# Reworking a minibinder against a host attachment protein

The surface this binder covered on its target, a host attachment protein, was mostly the side of a helix, where leucine and methionine sat among charged and polar residues. Beside it lay a short leucine-bearing stretch with exposed backbone, and at the far end a proline-containing loop. The 79-residue minibinder met this surface with its third and fourth helices.

Target sequence: MSLQIPQGALVVVADGGEARWFTNTGNEAKVVLRQHARTDVQNVDDDGPAGKAPQDLSNADLDEMTFAKQLSHALNDGALKHEYTHLVLVADPTTLGRVRPLLHKETQQRLVGDLAKDLTNLPLEDIQRALS

Starting binder: HLLSVREAKRAVAEFRRDAEAASDEEAVRRVYEKHEGLFPQLHESMDENSAVYDPFHEFLDIYIAFLRKARRLALARAQ

Folding the sequences together gives this model.
């Protein structure tokens, strides 16, 4: 039941607008993360008045969908280029639900675990503790 | 049914034209209905032929822009 993070795995911790990219330099028993990248969505600006929305989606929802598309694109690109062999994806439930359907089969094959928690804004040591 | 690269590019170009031309809620509904199933078809096709990867991601960009347009048109009617 516990999340297993192989040594060398790419660990991505994300929310609807930001992702932090790590490698587990430890092992499954003791996760030691080295952060090597951070990515942000470029906001799709809605500068109009805040809507009363009779529709199903807000502009914030659409911005988060844009980020999820960008994140999936980066993950798929890395998988197709063989830049990683194991992936662990950690994100809030909404972001996970938006990203997973967009993953290429090669990315899905590398995905060894996911965790539906938003840990993006935690200090590194707290993220390591949460994943260990 | 899997799409070749050429078929995928053609399907995405058709979707783009229709989505960009839609100017009211009825047109938006027609675009959605006409292109229903394109997402899973492109996805399955790129899984089997990585050359469909670029058309798949182009489709996603167009689709999100189309949803923004649909939202704007729905808001205008509600006012």
């Amino acid at each position: 039941m516990s999340l297993q993070i192989p040594q060398g795995a790419l660990v991505v911790v994300a929310d609807g607008g930001e992702a932090r990219w790590f490698t587990n330099t430890g092992n499954e028993a003791k996760v030691v993360l080295r952060q090597h990248a951070r990515t942000d969505v470029q906001n799709v600006d809605d500068d109009g008045p805040a809507g009363k929305a009779p529709q199903d989606l807000s502009n914030a929802d659409l911005d988060e969908m844009t980020f999820a598309k960008q994140l999936s694109h980066a993950l798929n690109d890395g998988a197709l280029k063989h830049e990683y062999t194991h992936l662990v994806l950690v994100a809030d439930p909404t972001t996970l639900g938006r990203v997973r359907p967009l993953l290429h089969k090669e990315t899905q094959q590398r995905l060894v675990g996911d965790l539906a928690k938003d840990l993006t804004n935690l200090p590194l040591e707290d993220i390591q503790r949460a994943l260990s | 049914h899997l799409l070749s690269v050429r078929e995928a590019k053609r399907a995405v170009a058709e979707f783009r034209r229709d989505a960009e031309a839609a100017s009211d809620e009825e047109a938006v509904r027609r675009v959605y209905e006409k292109h229903e199933g394109l997402f899973p078809q492109l996805h399955e096709s790129m899984d089997e032929n990585s050359a469909v990867y670029d058309p798949f991601h182009e489709f996603l960009d167009i689709y999100i822009a189309f949803l923004r347009k649909a939202r704007r048109l729905a808001l205008a009617r509600a006012q």

All structures and outcomes here were computed, with predicted binding judged from modelled interfaces and nothing measured. Each round altered the best design so far, called the working design, and was compared with it.

Round 1. Lysine in place of the binder's His43 was predicted to be about neutral, so the histidine stayed. From the third helix, His43 had hydrogen-bonded to the backbone of the target's Pro101 and Leu103. Lysine kept only the bond to Leu103, which suggested that another long hydrogen-bond donor could do much the same job.

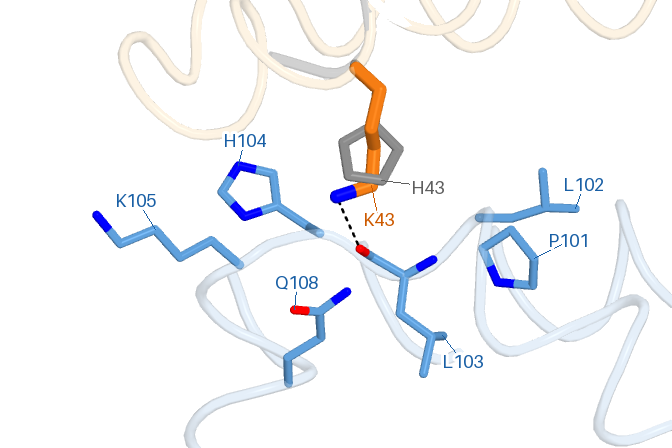
Lysine in place of His43 near the target's Pro101 and Leu103, with the old side chain gray, the new one orange and target residues blue. These views use one predicted model apiece and draw its polar contacts as dashes; only those that persist from model to model count as bonds in the text.

Round 2. Arginine in place of Met46 brought a large predicted loss. The methionine, also on the third helix, had rested against the target's His104 and made a backbone hydrogen bond to it. The variant could not be placed reliably on the target. Arginine has the same backbone, so the likelier trouble was a bulky positive group close to the target's His104 and Lys105.

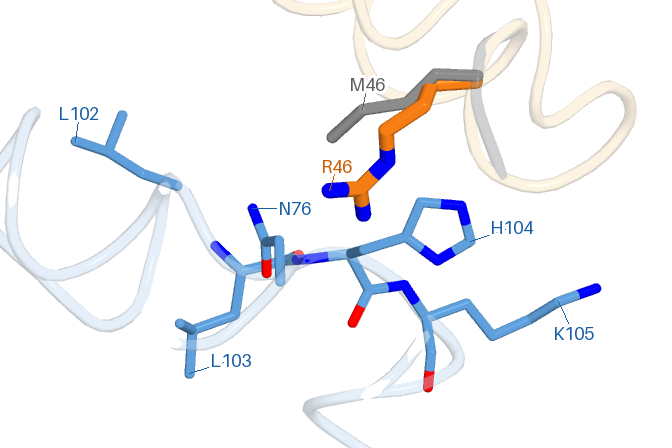
Arginine in place of Met46, overlaid on the earlier pose beside the target's His104 and Lys105.

Round 3. With glutamate in place of the binder's Asp47, the predicted effect was strongly negative. The aspartate had lain against the target's Lys105 and hydrogen-bonded to its backbone, whereas the variant found no dependable binding position. Glutamate keeps the charge but adds a carbon, so the bond may have required aspartate's exact reach.

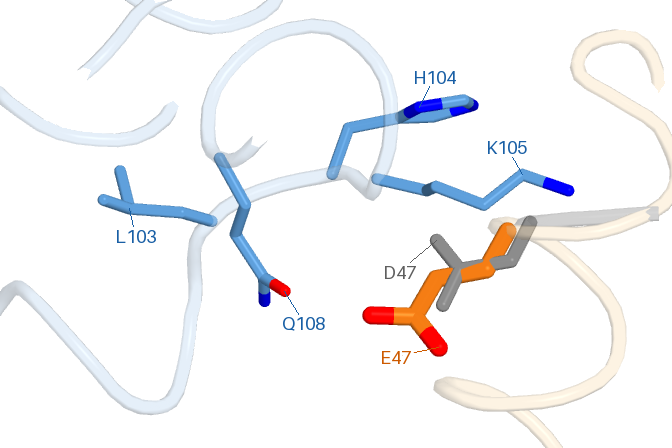
Glutamate in place of the binder's Asp47, overlaid on the earlier pose near the target's His104 and Lys105.

Round 4. Isoleucine in place of Phe39, methionine in place of Glu48 and histidine in place of Arg71 together gave a large predicted loss. Phe39 had touched the target's Leu102, Glu48 had formed a salt bridge with Lys105, and Arg71 had hydrogen-bonded to Asn59 and the Leu57 backbone. Methionine cannot form that bridge, but with both ends of the interface altered and no trustworthy model of the complex, no single replacement could be blamed.

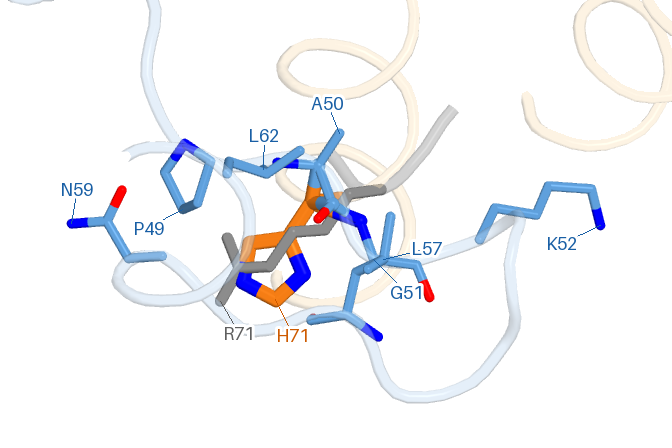
Histidine in place of Arg71, with the target's Leu57, Asn59 and Leu62.

Round 5. Arginine in place of Tyr53 had a strongly negative predicted effect. On the binder's fourth helix, this tyrosine had nestled against the target's His73, Asn76 and Leu80, hydrogen-bonding to His73 and to the Asp77 backbone. The variant's placement was uncertain. A flexible, charged chain was probably a poor substitute for a rigid ring that supplied both packing and polar contacts.

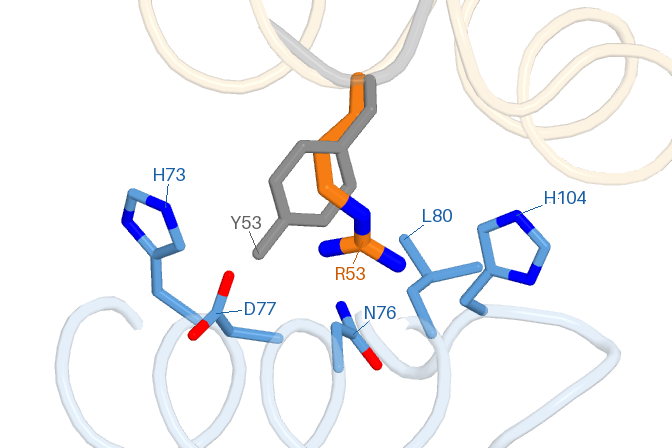
Arginine in place of Tyr53, overlaid on the earlier pose among the target's His73, Asn76, Asp77 and Leu80.

Round 6. Tyrosine in place of Leu60 produced a large predicted loss. Both side chains touched the target's Lys69 and Leu102, but with tyrosine the binder shifted. A few contacts appeared elsewhere, while Tyr53 lost its bond to the target's Asp77 backbone, His57 its bond to Asn76, and Ile64 its contact with Lys69. The ring seemed too large for this central spot.

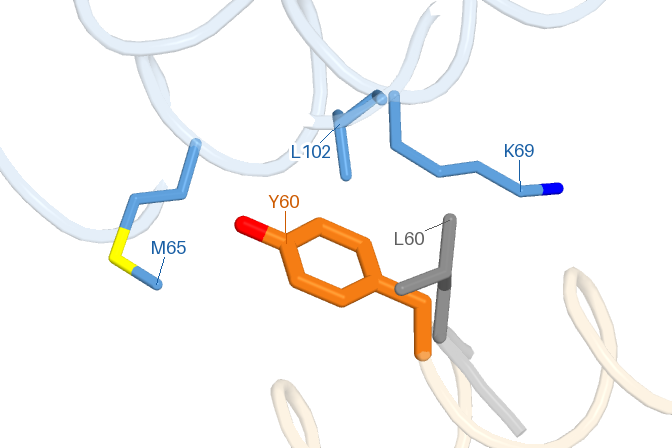
Tyrosine in place of Leu60, with the target's Met65, Lys69 and Leu102.

Round 7. Tyrosine in place of Phe56, aspartate in place of Leu60 and threonine in place of Ile64 combined for a heavy predicted loss. These fourth-helix residues had formed a nonpolar strip facing the target's Leu102 and Lys69, with Phe56 only grazing Leu102. No convincing complex emerged. Making the whole strip more polar plausibly spoiled its packing, though the individual effects were unknown.

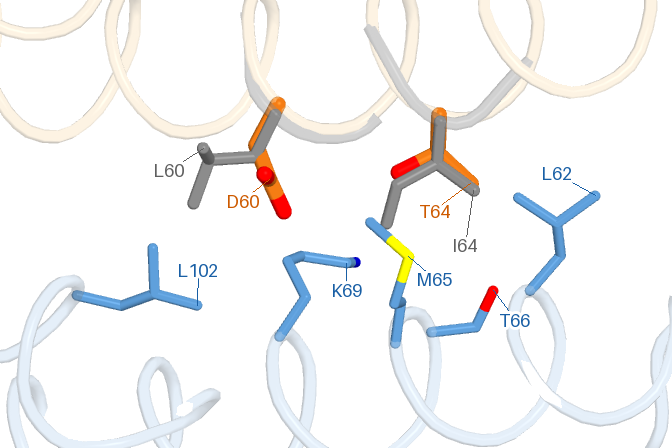
Aspartate in place of Leu60 and threonine in place of Ile64, overlaid on the earlier pose near the target's Met65, Lys69 and Leu102.

Round 8. For leucine in place of the binder's Asp47, the predicted effect was sharply negative, and the binding position was left unresolved. Leucine resembles aspartate in shape, but its side chain cannot hydrogen-bond to the target's Lys105 backbone. Together with the glutamate result, this suggested that the position needed both short reach and a polar tip.

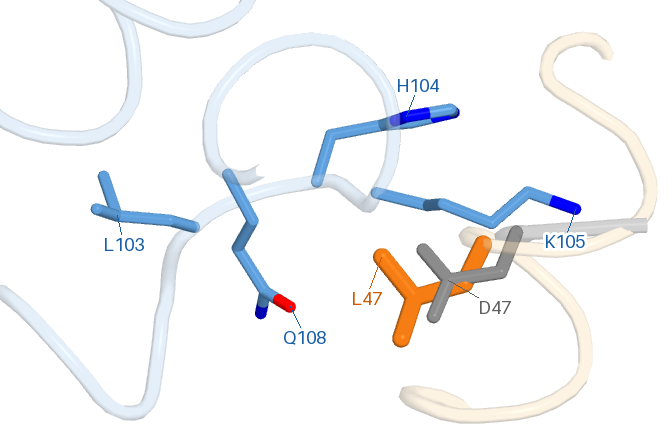
Leucine in place of the binder's Asp47, overlaid on the earlier pose near the target's Lys105 and Gln108.

Round 9. Alanine in place of His43 led to a large predicted loss, with no reliable fit to the target. A methyl group cannot make histidine's bonds to the backbone of the target's Pro101 and Leu103. Since lysine had kept one bond and been tolerated, reaching that backbone with a donor appeared to matter more than having a ring.

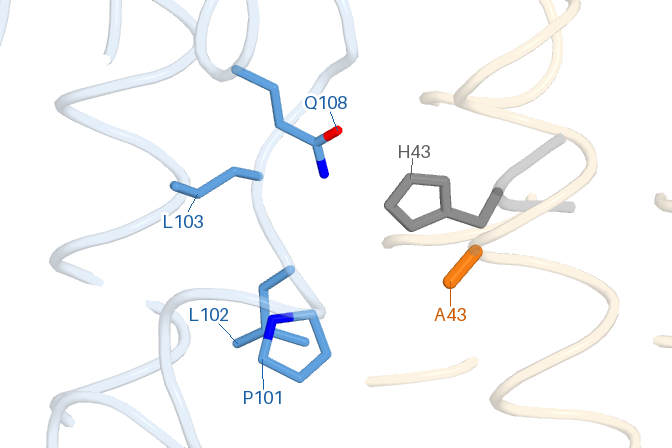
Alanine in place of His43, with the target's Pro101, Leu102 and Leu103.

Round 10. Phenylalanine in place of Leu67 came out as a large predicted loss. Like the leucine, it sat on the fourth helix against the target's Leu62 and Met65, so the contacts did not explain the result. The rigid ring may simply have fitted this nonpolar patch less well.

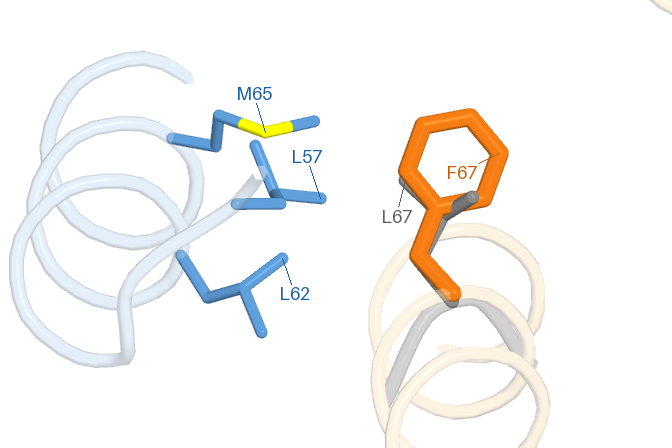
Phenylalanine in place of Leu67, with the target's Leu57, Leu62 and Met65.

Round 11. Leucine in place of Ile64 gave a predicted gain and entered the working design. Isoleucine had leaned on the target's Lys69, while leucine met Thr66 and the target's own Asp47. Leucine branches one carbon farther from the backbone and generally suits helices better, so shape or helix stability could have helped, with no change in size.

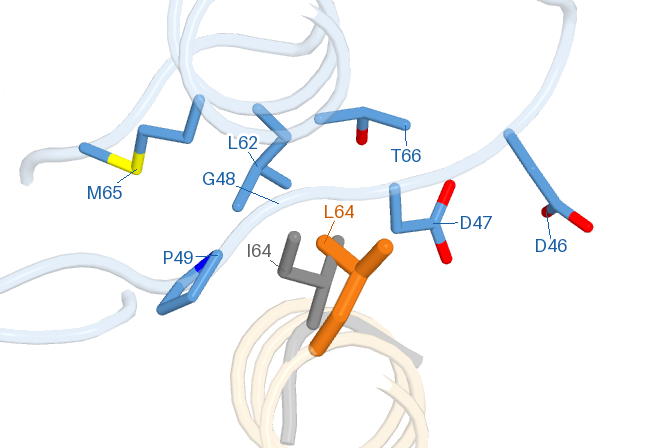
Leucine in place of Ile64, with the target's Asp47, Met65 and Thr66.

Round 12. With threonine in place of the binder's Asp47, histidine in place of Tyr53 and methionine in place of Phe56, the predicted effect was strongly negative. The originals had bonded to the target's Lys105 backbone, engaged His73 through Leu80, and brushed Leu102, respectively. The new complex could not be modelled with confidence. Positions 47 and 53 had both proved sensitive, but this round could not apportion the loss.

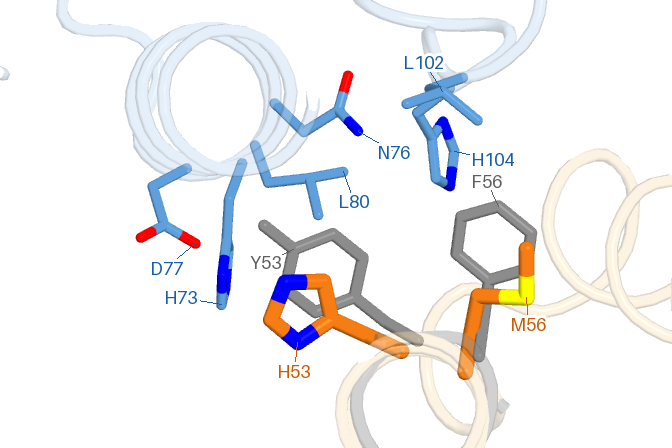
Histidine in place of Tyr53 and methionine in place of Phe56, overlaid on the earlier pose near the target's His73, Leu80 and Leu102.

Round 13. Glycine in place of Ala51 yielded a predicted gain and was carried forward with Leu64. Neither residue, on the fourth helix, made a lasting contact with the target. Nearby, Tyr53 gained contact with the target's His104 and gave up its bond to the His73 backbone. Glycine's flexibility may have let the helix settle differently, though the contacts offered no firm explanation.

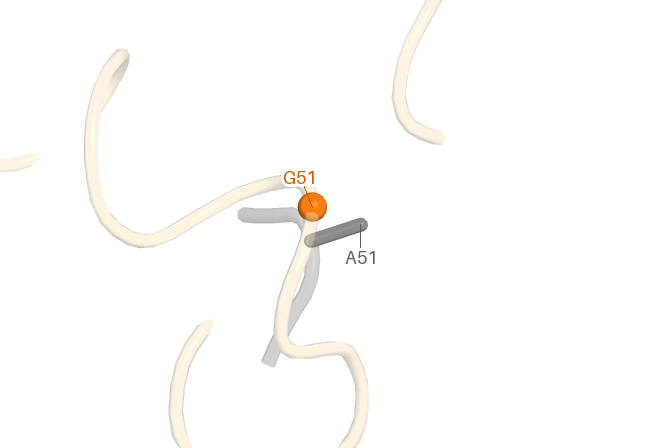
Glycine in place of Ala51, with no target residue near enough to draw.

Round 14. Glutamate in place of the binder's Asp47, phenylalanine in place of Tyr53 and valine in place of Leu67 added up to a large predicted loss, without a credible bound arrangement. Phenylalanine lacks the hydroxyl available to Tyr53 for bonding to the target's Asp77, and valine is shorter than Leu67, which by then touched the target's Pro49 and Ala50. Glutamate alone had been very costly in round 3, so it might have accounted for the whole result.

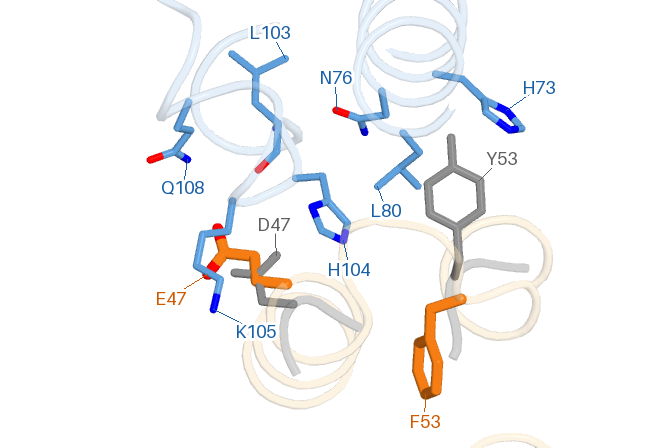
Phenylalanine in place of Tyr53 and glutamate in place of the binder's Asp47, overlaid on the earlier pose near the target's His73, Leu80 and Lys105.

Round 15. For tyrosine in place of His57, serine in place of Arg71 and glutamine in place of Ala74, the predicted effect was positive, and all three joined the working design. His57 had touched the target's His73 and bonded to Asn76. Tyrosine kept both, reached Lys69, and added hydrogen bonds to Ser72 and the backbone of Ser72 and His73. Serine retained arginine's bond to the target's Leu57 backbone but dropped Ser58 and Asn59, while position 74 stayed on the fringe. Elsewhere, Leu67 picked up the target's Leu62 and Tyr53 left His104. The tyrosine's richer contacts were a plausible source of the gain, but it was never tested alone.

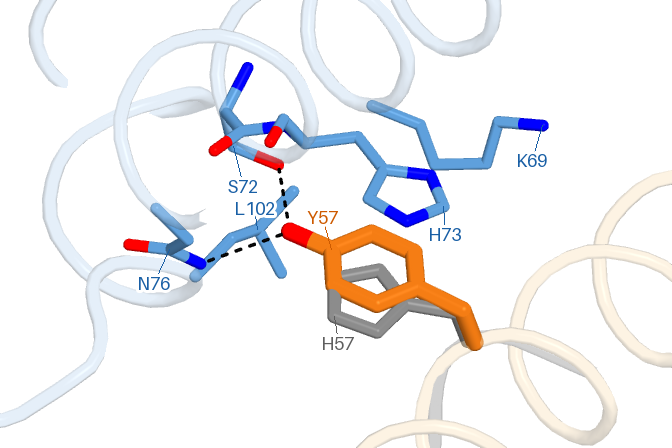
Tyrosine in place of His57, with the target's Lys69, Ser72, His73 and Asn76.

Round 16. Aspartate in place of Phe56, lysine in place of Leu67 and tryptophan in place of Arg72 caused a steep predicted loss. Phe56 had by then been lying against the target's Leu102, and Leu67 against Leu57, Leu62 and Met65, while Arg72 only skimmed Pro49. No well-defined complex was predicted. Putting charges on two nonpolar patches was a likely cause, although the replacements were not separated.

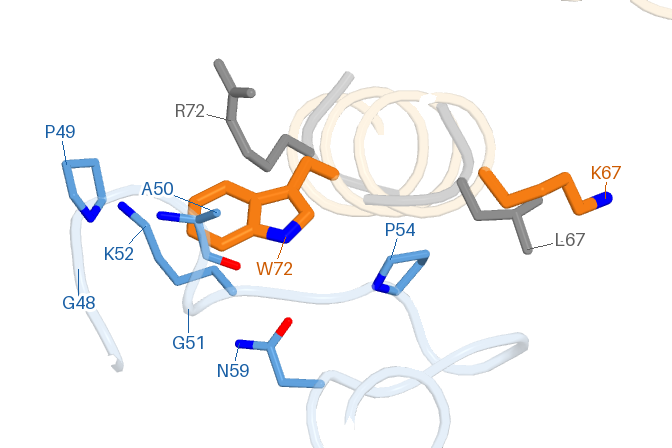
Lysine in place of Leu67 and tryptophan in place of Arg72, overlaid on the earlier pose near the target's Pro49, Pro54 and Asn59.

Round 17. Threonine in place of Ser23 left predicted binding about the same and was not kept. Neither side chain, in a binder loop, had a consistent contact with the target, which fitted the lack of effect.

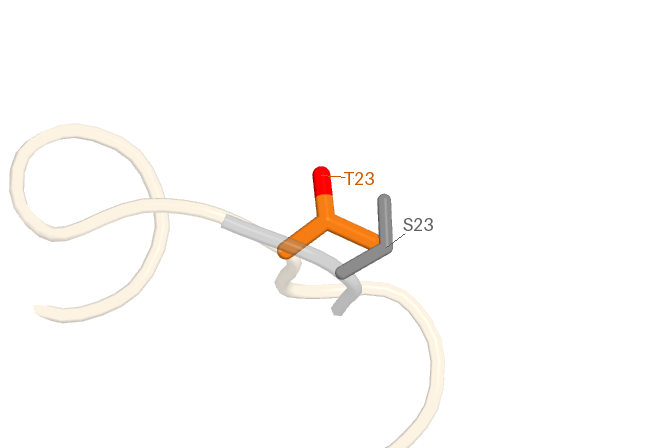
Threonine in place of Ser23, with no target residue within drawing range.

The best design was the one from round 15, carrying Gly51, Tyr57, Leu64, Ser71 and Gln74. It showed a large predicted gain over the start, and its interface was modelled with confidence.

Final binder: HLLSVREAKRAVAEFRRDAEAASDEEAVRRVYEKHEGLFPQLHESMDENSGVYDPFYEFLDIYLAFLRKASRLQLARAQ

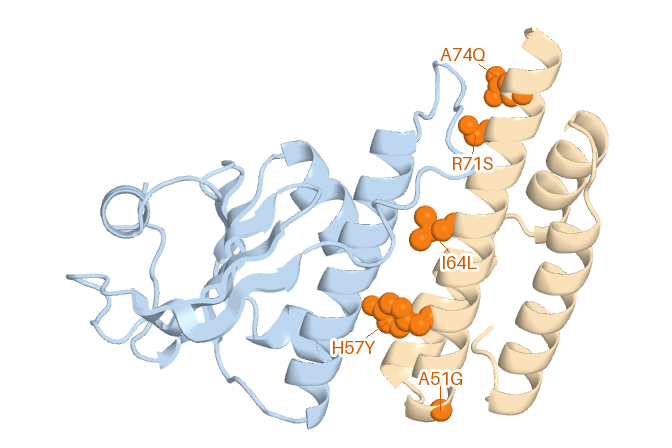
The final complex, with the target pale blue, the binder pale orange and the side chains that differ from the start as orange spheres.

The predictions favored a binder that held the target's Pro101 to Lys105 stretch through well-placed side chains: a long donor at binder position 43, methionine at 46 and aspartate at 47. Phe39 and Phe56 covered the target's Leu102 and Glu48 paired with Lys105, though none of these three was tested alone.

Along the target's helix, the favored design set tyrosines at 53 and 57 against the Ser72 to Leu80 region, combining ring packing with hydrogen bonds. Leucines at 60, 64 and 67 covered the target's Leu62, Met65 and the nonpolar stem of Lys69. The binder's Asp61 and Arg68, never varied, formed salt bridges with Lys69 and Asp63. Glycine was preferred at 51, and serine could serve at 71 in the combination tried.

The predictions argued against aromatic rings at 60 or 67, arginine at 46 or 53, stripping the donor from 43, and a longer or nonpolar side chain at 47. Combinations that put charge into the nonpolar strip also fared poorly.